# Designing a minibinder for the ribosomal processing protease Prp

The target is the bacterial ribosomal processing cysteine protease Prp.

Target sequence: MIKVHLIKKDDQYISLEVVGHANYAEHGQDLVCAAVSAIVIGGFNAFNDSDIKSIELKEGYAFVEVDLNKGQEVLKVLEIQLKTLEESYPKYIKIK

Starting binder: SREDEVRRITNIEALKAIVAAVEGTEEEQERIAREAIETIARVTGNRKKAEKIVSFARSFILN

Structure prediction before any mutation:
């Protein structure tokens, strides 16, 4: 299962964390995992470096924290896409 | 712009690695990942960043 932790404060996006680990493959899980990987990499690559307070990508883990009022449109796109996947594939991805 | 070109190349190579992780043979997966790392490292000037991007891209799909 992929777990997403999205932090907002006063209607501002603060940070996004995406964590997943290898499990026994299920049919259809590979496609959801591919979609999450593409969404996260595309979004993280779209930030201006000056908007980023902290960023990390590594095996099974992605994290970004933005400076106050920065990177908001990118994080909004990330939220929308990941929530769309959760709505359709709740067995494979959970956002809190 | 040059930044847009770097973003485009980085995204293309990461997507190749993702697709290979889903449908490639083990040999294709490793070759495409290695080539993606090399290409991203060249355009960004940062091999560690390239390795992290490609490792992340594959990690939810491959054990």
């Amino acid at each position: 299962m992929i777990k997403v932790h999205l932090i907002k404060k006063d209607d501002q996006y603060i940070s996004l964390e995406v964590v997943g680990h290898a499990n026994y493959a299920e049919h259809g899980q590979d496609l959801v995992c591919a979609a999450v990987s593409a969404i996260v990499i595309g979004g993280f690559n779209a930030f201006n470096d000056s908007d980023i307070k902290s960023i990390e990508l590594k095996e099974g883990y992605a994290f970004v924290e933005v400076d106050l009022n920065k990177g908001q449109e990118v994080l909004k796109v990330l939220e929308i896409q990941l929530k769309t996947l959760e709505e359709s594939y709740p067995k494979y991805i959970k956002i809190k | 712009s040059r930044e847009d070109e770097v973003r485009r190349i980085t995204n293309i190579e990461a997507l190749k690695a993702i697709v290979a992780a889903v449908e490639g043979t083990e040999e294709e997966q490793e070759r495409i990942a290695r080539e993606a790392i090399e290409t991203i490292a060249r355009v960004t000037g940062n091999r560690k960043k390239a390795e992290k991007i490609v490792s992340f891209a594959r990690s939810f799909i491959l054990n």

Every structure here, and every gain, loss or tie, is a computed prediction rather than a measurement.

## Round 1: K52A+S55R

What does K52A+S55R do in the binder's third helix? It scores above the starting design, and both mutations enter the baseline. K52 formed a salt bridge with the target's E56, whereas alanine rests against target L57. Position 55 only grazes target E59, as serine or arginine. The salt bridge appears dispensable, though neither mutation can take the credit alone.

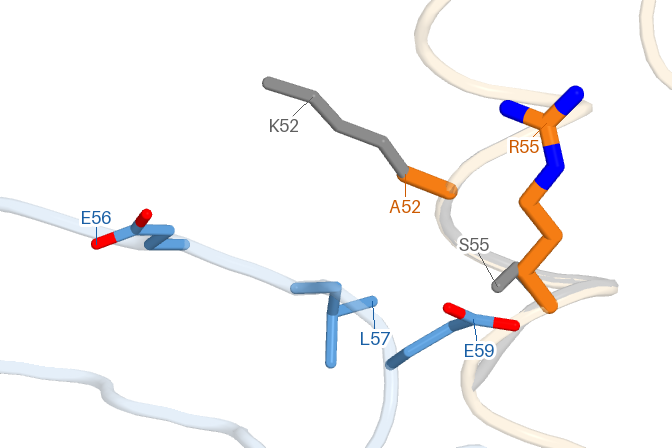
K52A+S55R beside target E56, L57 and E59, with old side chains in gray, new ones in orange and target residues in blue. In every panel, a dashed line is a polar contact in that particular model; the text counts only contacts that most of the models share.

## Round 2: R7Y+F60S

How does the binder fare with R7Y+F60S, in its first and third helices? It scores far below the baseline, and no reliable bound structure emerges. R7 hydrogen-bonded to the target's N45, F47 and N48, while F60 filled a largely nonpolar pocket including target I2, G20, C33 and V36. Losing either role could be responsible.

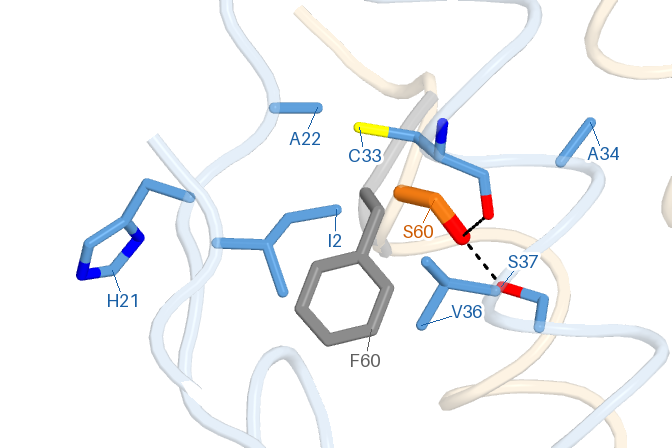
F60S amid target I2, C33, V36 and S37.

## Round 3: F60I

What about F60I, which keeps this position hydrophobic? The design scores below the baseline. Isoleucine reaches the target's I2 and C33 but loses V18, V19, G20, V36 and G60. A backbone hydrogen bond to target A22 and a contact between binder I53 and target I41 appear, yet do not compensate. Isoleucine, branched close to its backbone, may be the wrong shape for the pocket.

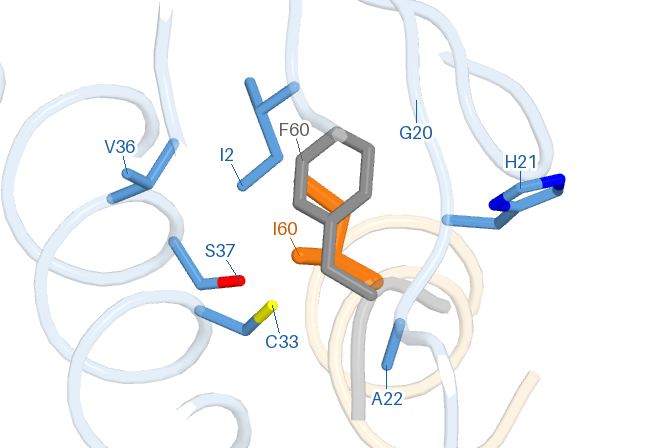
F60I with target I2, G20, A22, C33 and V36.

## Round 4: F60L

And its isomer, through F60L? This one scores above the baseline and is carried forward. Leucine retains the target's G20, C33 and V36, and its backbone hydrogen-bonds to target Y24. Binder I53 again meets target I41, but it did so with isoleucine too. Since leucine touches less than phenylalanine, fit probably matters more than size here, and leucine also suits a helix well.

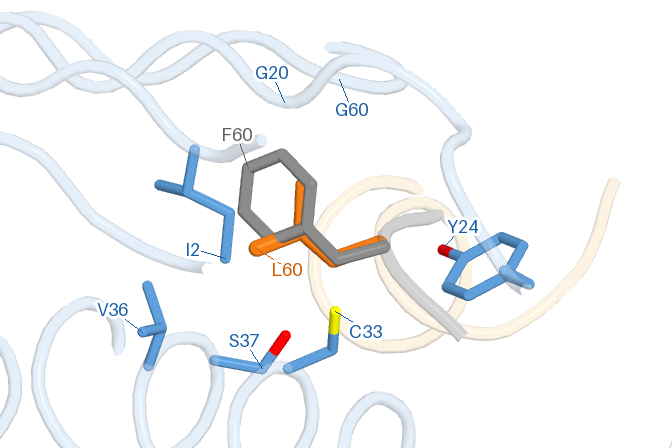
F60L with target G20, Y24, C33 and V36.

## Round 5: R7E+I18V

Where does R7E+I18V, both in the first helix, leave the design? Far below the baseline. Glutamate stays against the target's N45, but it cannot donate arginine's side-chain hydrogen bonds to N48 or the backbone of N45 and F47. The shorter V18 keeps target A34 and loses S37 and A38. Binder L15 gains target A38, while binder I53 leaves target I41. Both mutations may contribute.

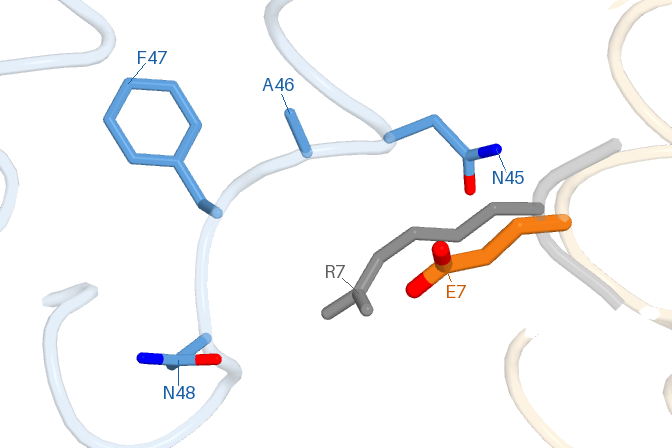
R7E near target N45, F47 and N48.

## Round 6: R7M+N63V

What follows from R7M+N63V, near opposite ends of the binder? The pair scores far below the baseline. Methionine lies along the target's N45 but lacks arginine's hydrogen-bonding tip. In the terminal loop, V63 settles against target A22, which asparagine only brushed. The missing hydrogen bonds are the likelier cause, though the mutations are not separated.

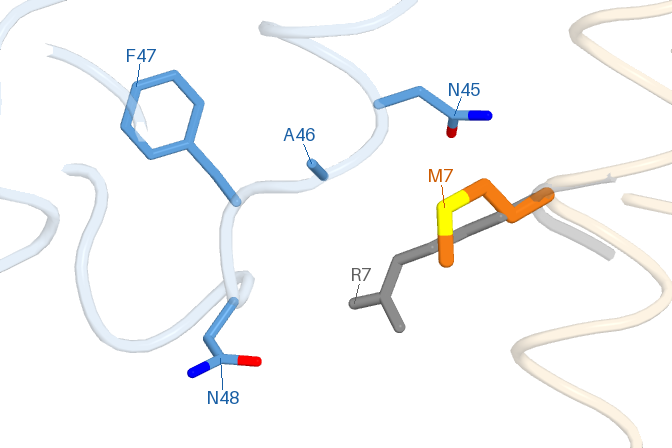
R7M near target N45, F47 and N48.

## Round 7: R7V

What happens with R7V alone? The binder scores below the baseline. Valine hardly reaches the target's N45 and makes none of arginine's hydrogen bonds, and binder T10 loses N45 as well. This isolates position 7, suggesting that it needs a long side chain able to donate hydrogen bonds.

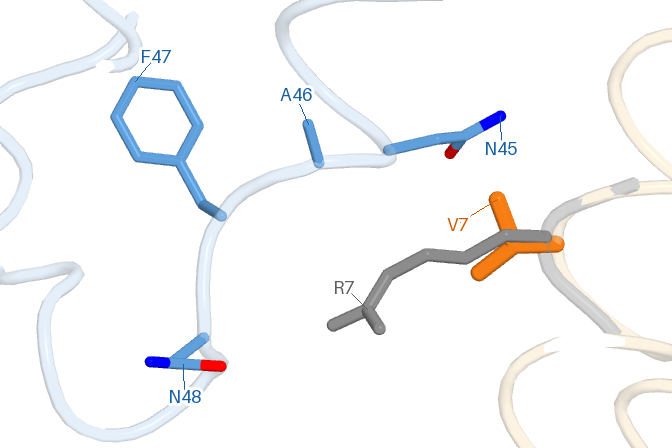
R7V near target N45, F47 and N48.

## Round 8: I61Y

How does I61Y play out at the end of the third helix? It scores far below the baseline. Isoleucine sat against the target's C33 and A34. Tyrosine keeps both, adds Y24 and D30, and hydrogen-bonds to the A34 backbone. These contacts do not explain the drop, although the ring may be too bulky to bury comfortably.

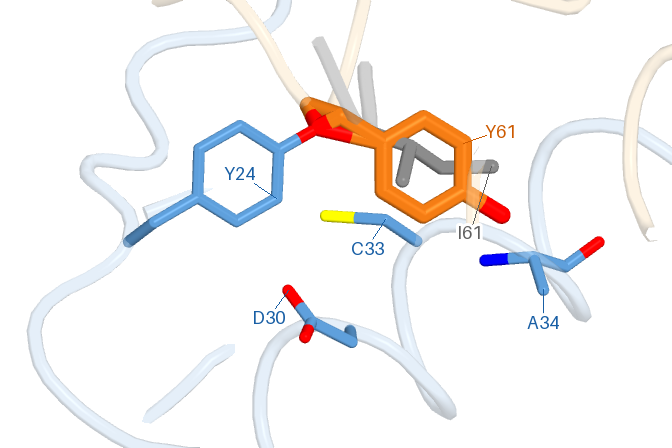
I61Y with target Y24, D30, C33 and A34.

## Round 9: L60Q+I61V

What if these neighbors change together, as L60Q+I61V? The result lands far below the baseline. Glutamine hydrogen-bonds to the target's G20 backbone and touches C33 and S37, but loses V36. V61 preserves target C33 and A34, and binder F56 picks up target K58. Burying a polar amide in the pocket is a plausible cost, though valine may share the blame.

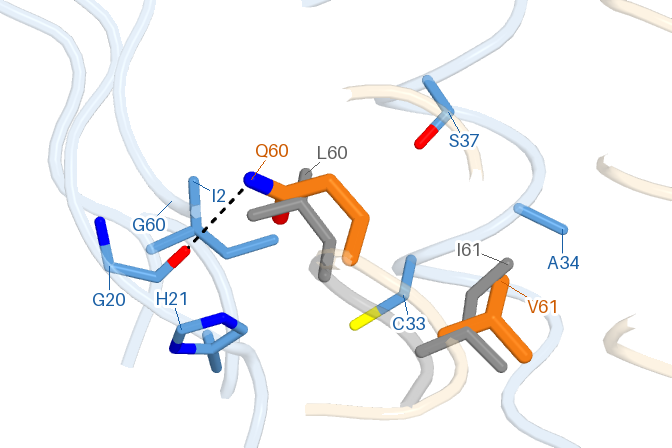
L60Q+I61V among target G20, C33, A34 and S37.

## Round 10: I18Y+I53Y

What comes of I18Y+I53Y, which puts tyrosines in the first and third helices? It scores far below the baseline, with a placement too uncertain to interpret. Binder I18 lay against the target's A34, S37 and A38, and binder I53 against its I41, all on one target helix. Either ring might crowd this close fit.

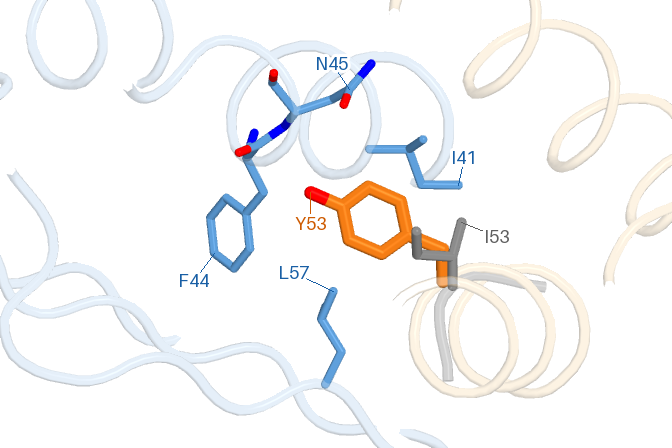
I53Y near target I41, F44, N45 and L57.

## Round 11: T10I+N63Q

How does T10I+N63Q compare? It scores above the baseline, and both mutations are kept. In the first helix, I10 meets the target's N45 as threonine did, with more nonpolar surface. Where N63 only skimmed target A22 and Y24, the longer glutamine lies against A22 and hydrogen-bonds to its backbone. Either could account for the gain, which comes despite binder R7 losing its bond to target N48.

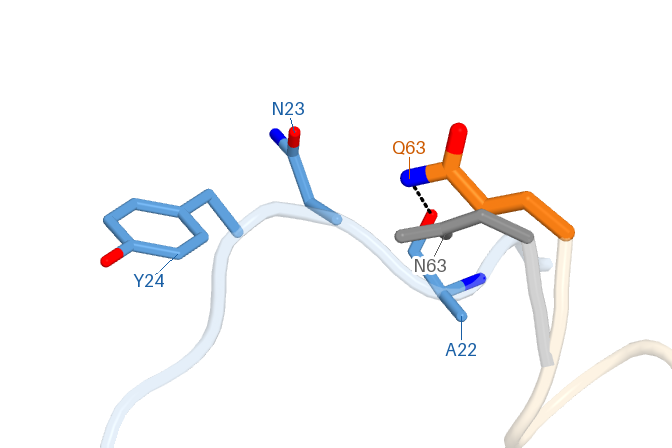
N63Q beside target A22, N23 and Y24.

## Round 12: R7K

What does exchanging positive residues, R7K, produce? A design that scores about level with the baseline, so arginine stays. Lysine reproduces the contact with the target's N45 and the hydrogen bonds to the backbone of N45 and F47. A long, positively charged donor seems to be what this site needs.

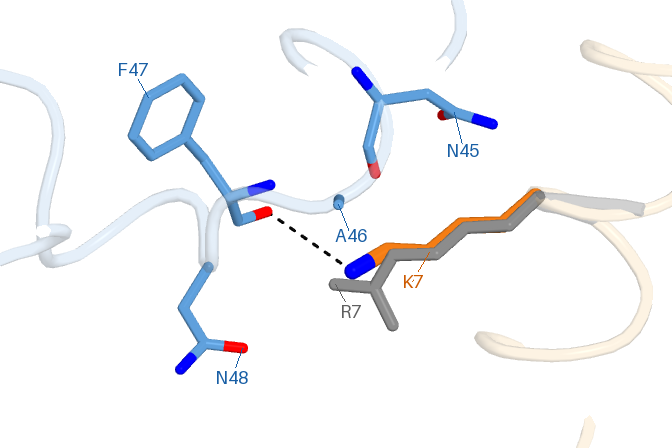
R7K near target N45, A46 and F47.

## Round 13: F56M

What is the effect of F56M, in the third helix? It scores far below the baseline. Phenylalanine nestled among the target's V40, I41, L57, Y61 and A62. Methionine keeps most of these but trades Y61 for K58, and target I41 gains binder A57 while losing binder A14. A flat, rigid ring probably fills this groove better than a flexible chain.

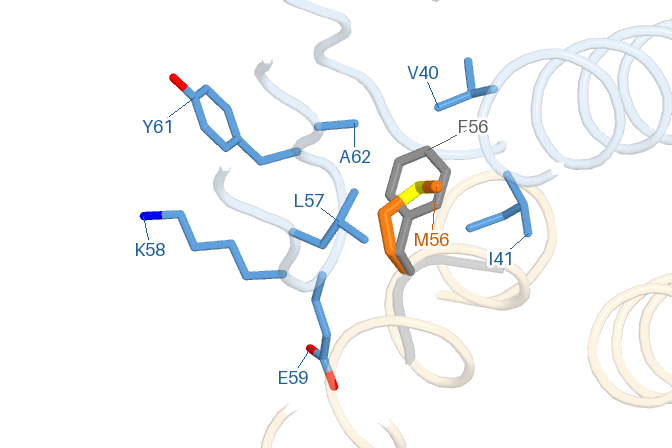
F56M among target V40, I41, L57, K58, Y61 and A62.

## Round 14: R7E+L62Y

How does glutamate do with another partner, in R7E+L62Y? This design scores far below the baseline. E7 again forfeits the side-chain hydrogen bonds to the backbone of target N45 and F47. In the terminal loop, L62 scarcely met target A22, while tyrosine spreads over N23, Y24 and A25. That added surface does not rescue the pair, and its own effect is unknown.

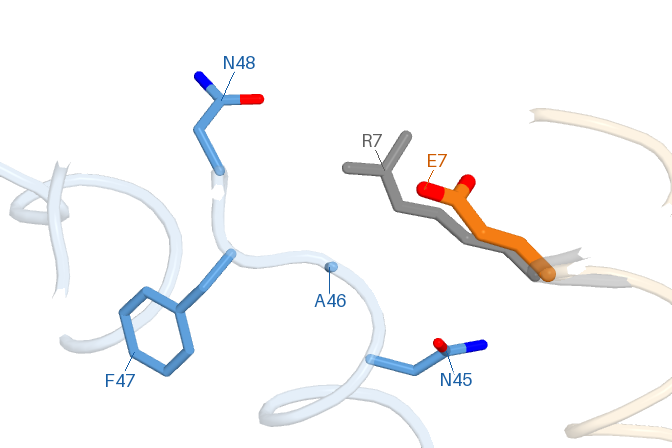
R7E beside target N45, A46 and F47.

## Round 15: L15G+A52V

Where does L15G+A52V land? It scores far below the baseline. Binder L15 had only a glancing contact with target A38, and glycine has no lasting one. V52 touches target L57 just as alanine did. The contacts explain little, but glycine may destabilize the first helix, and valine favors helices less than alanine does.

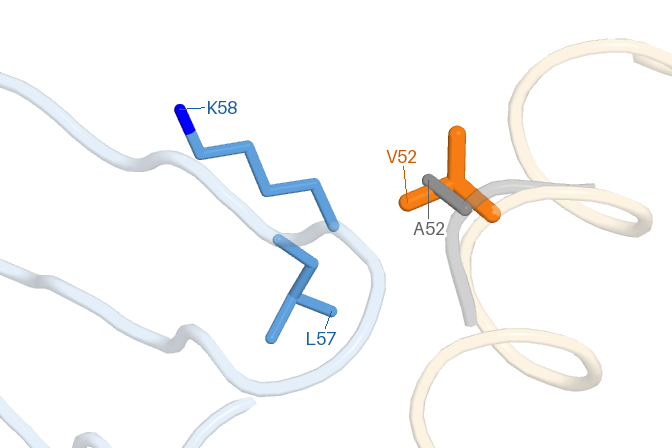
A52V beside target L57 and K58.

## Round 16: I61T+Q63E

What does I61T+Q63E do at the binder's C-terminal end? The design scores below the baseline. Threonine keeps the target's D30 but gives up isoleucine's hold on C33 and A34. E63 loses glutamine's hydrogen bond to the target's A22 backbone, perhaps because a carboxylate cannot donate one. Either loss could lower the predicted affinity.

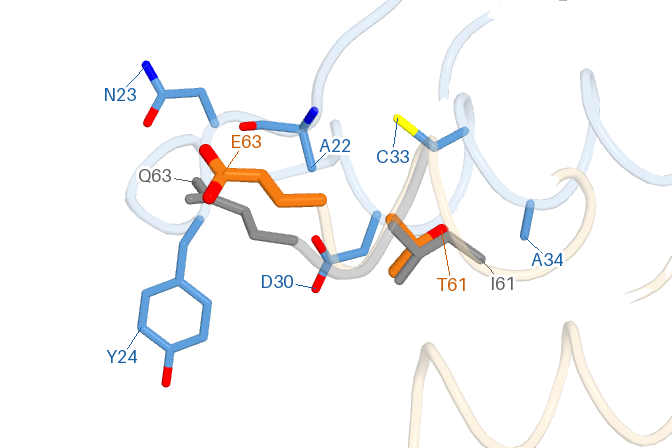
I61T+Q63E with target A22, D30, C33 and A34.

## Round 17: R55E+L60F

What if phenylalanine returns, in R55E+L60F? The pair scores below the baseline. Binder F60 regains the target's I2, V18 and V19 but lacks the backbone hydrogen bond that L60 makes with target A22 in this baseline. Binder position 55 remains marginal to target E59, though like charges might now repel. The outcome agrees with round 4's preference for leucine, without isolating it.

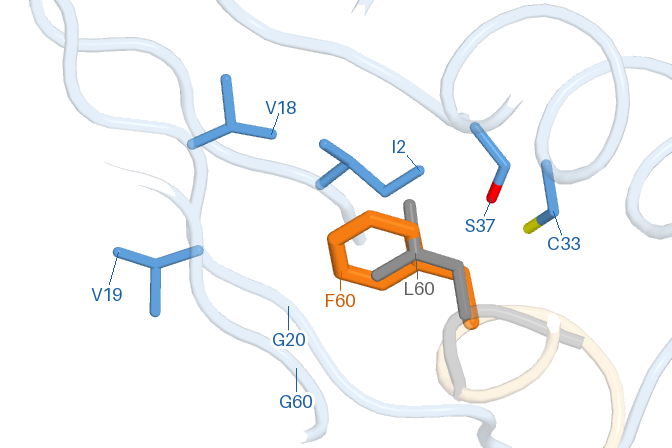
L60F among target I2, V18, V19, G20 and C33.

## Round 18: R7S+N11R

What happens when arginine moves a turn along the first helix, through R7S+N11R? It scores far below the baseline. Serine hardly reaches the target's N45, and R11 leans against N45 without asparagine's hydrogen bond. Binder I10, I53 and L60 also lose target N45, I41 and G20, respectively, suggesting that the disturbance spreads across the interface.

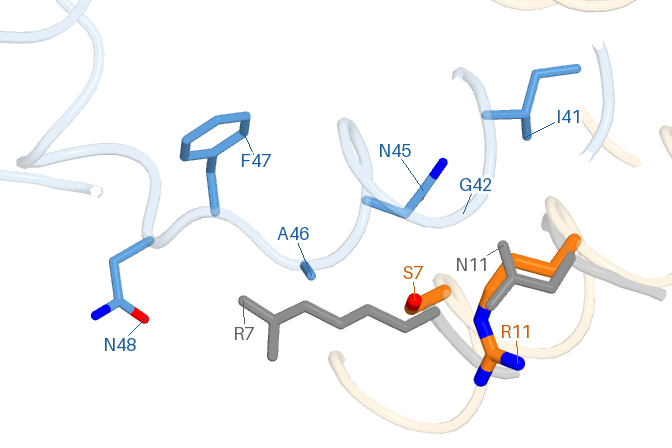
R7S+N11R near target I41, N45, F47 and N48.

## What Prp wants from a binder

The best design is the round 11 baseline, K52A+S55R+F60L+T10I+N63Q, which scores far above the start and has a confidently predicted interface.

Final binder: SREDEVRRIINIEALKAIVAAVEGTEEEQERIAREAIETIARVTGNRKKAEAIVRFARSLILQ

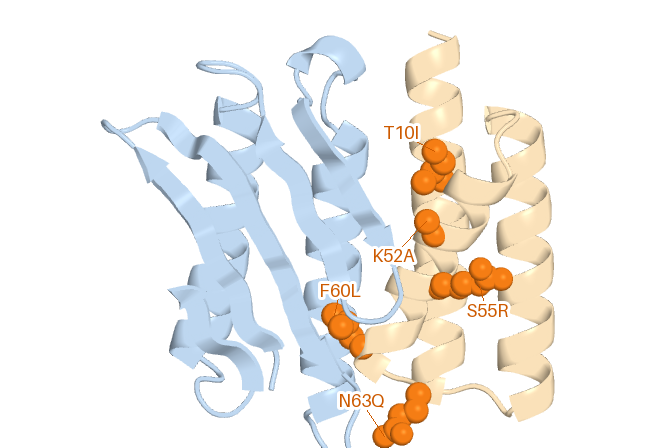
The final complex, with the target in pale blue, the binder in pale orange and side chains that differ from the start as orange spheres.

The predictions favor a hydrophobic center on the binder's third helix: phenylalanine at 56 between target V40, I41, L57 and Y61, leucine at 60 against target C33 and V36, and isoleucine at 61 over target C33 and A34. Binder I18 and I53 also line the target helix, though they were changed only in pairs.

At the edges, the predictions favor hydrogen-bond donors. Arginine or lysine at binder position 7 reaches the backbone of target N45 and F47. With less direct support, binder N11 suits target N45 and binder Q63 suits target A22. The binder's I10, A52 and R55 accompany gains but were never introduced singly.

The models argue against short, nonpolar or acidic residues at binder position 7, methionine at 56, isoleucine at 60 and tyrosine at 61. More tentatively, they disfavor polar side chains at 60 and 61, tyrosine at 18 or 53, and glycine within the first helix. On this target, well-matched shape and chemistry appear to count for more than added contact.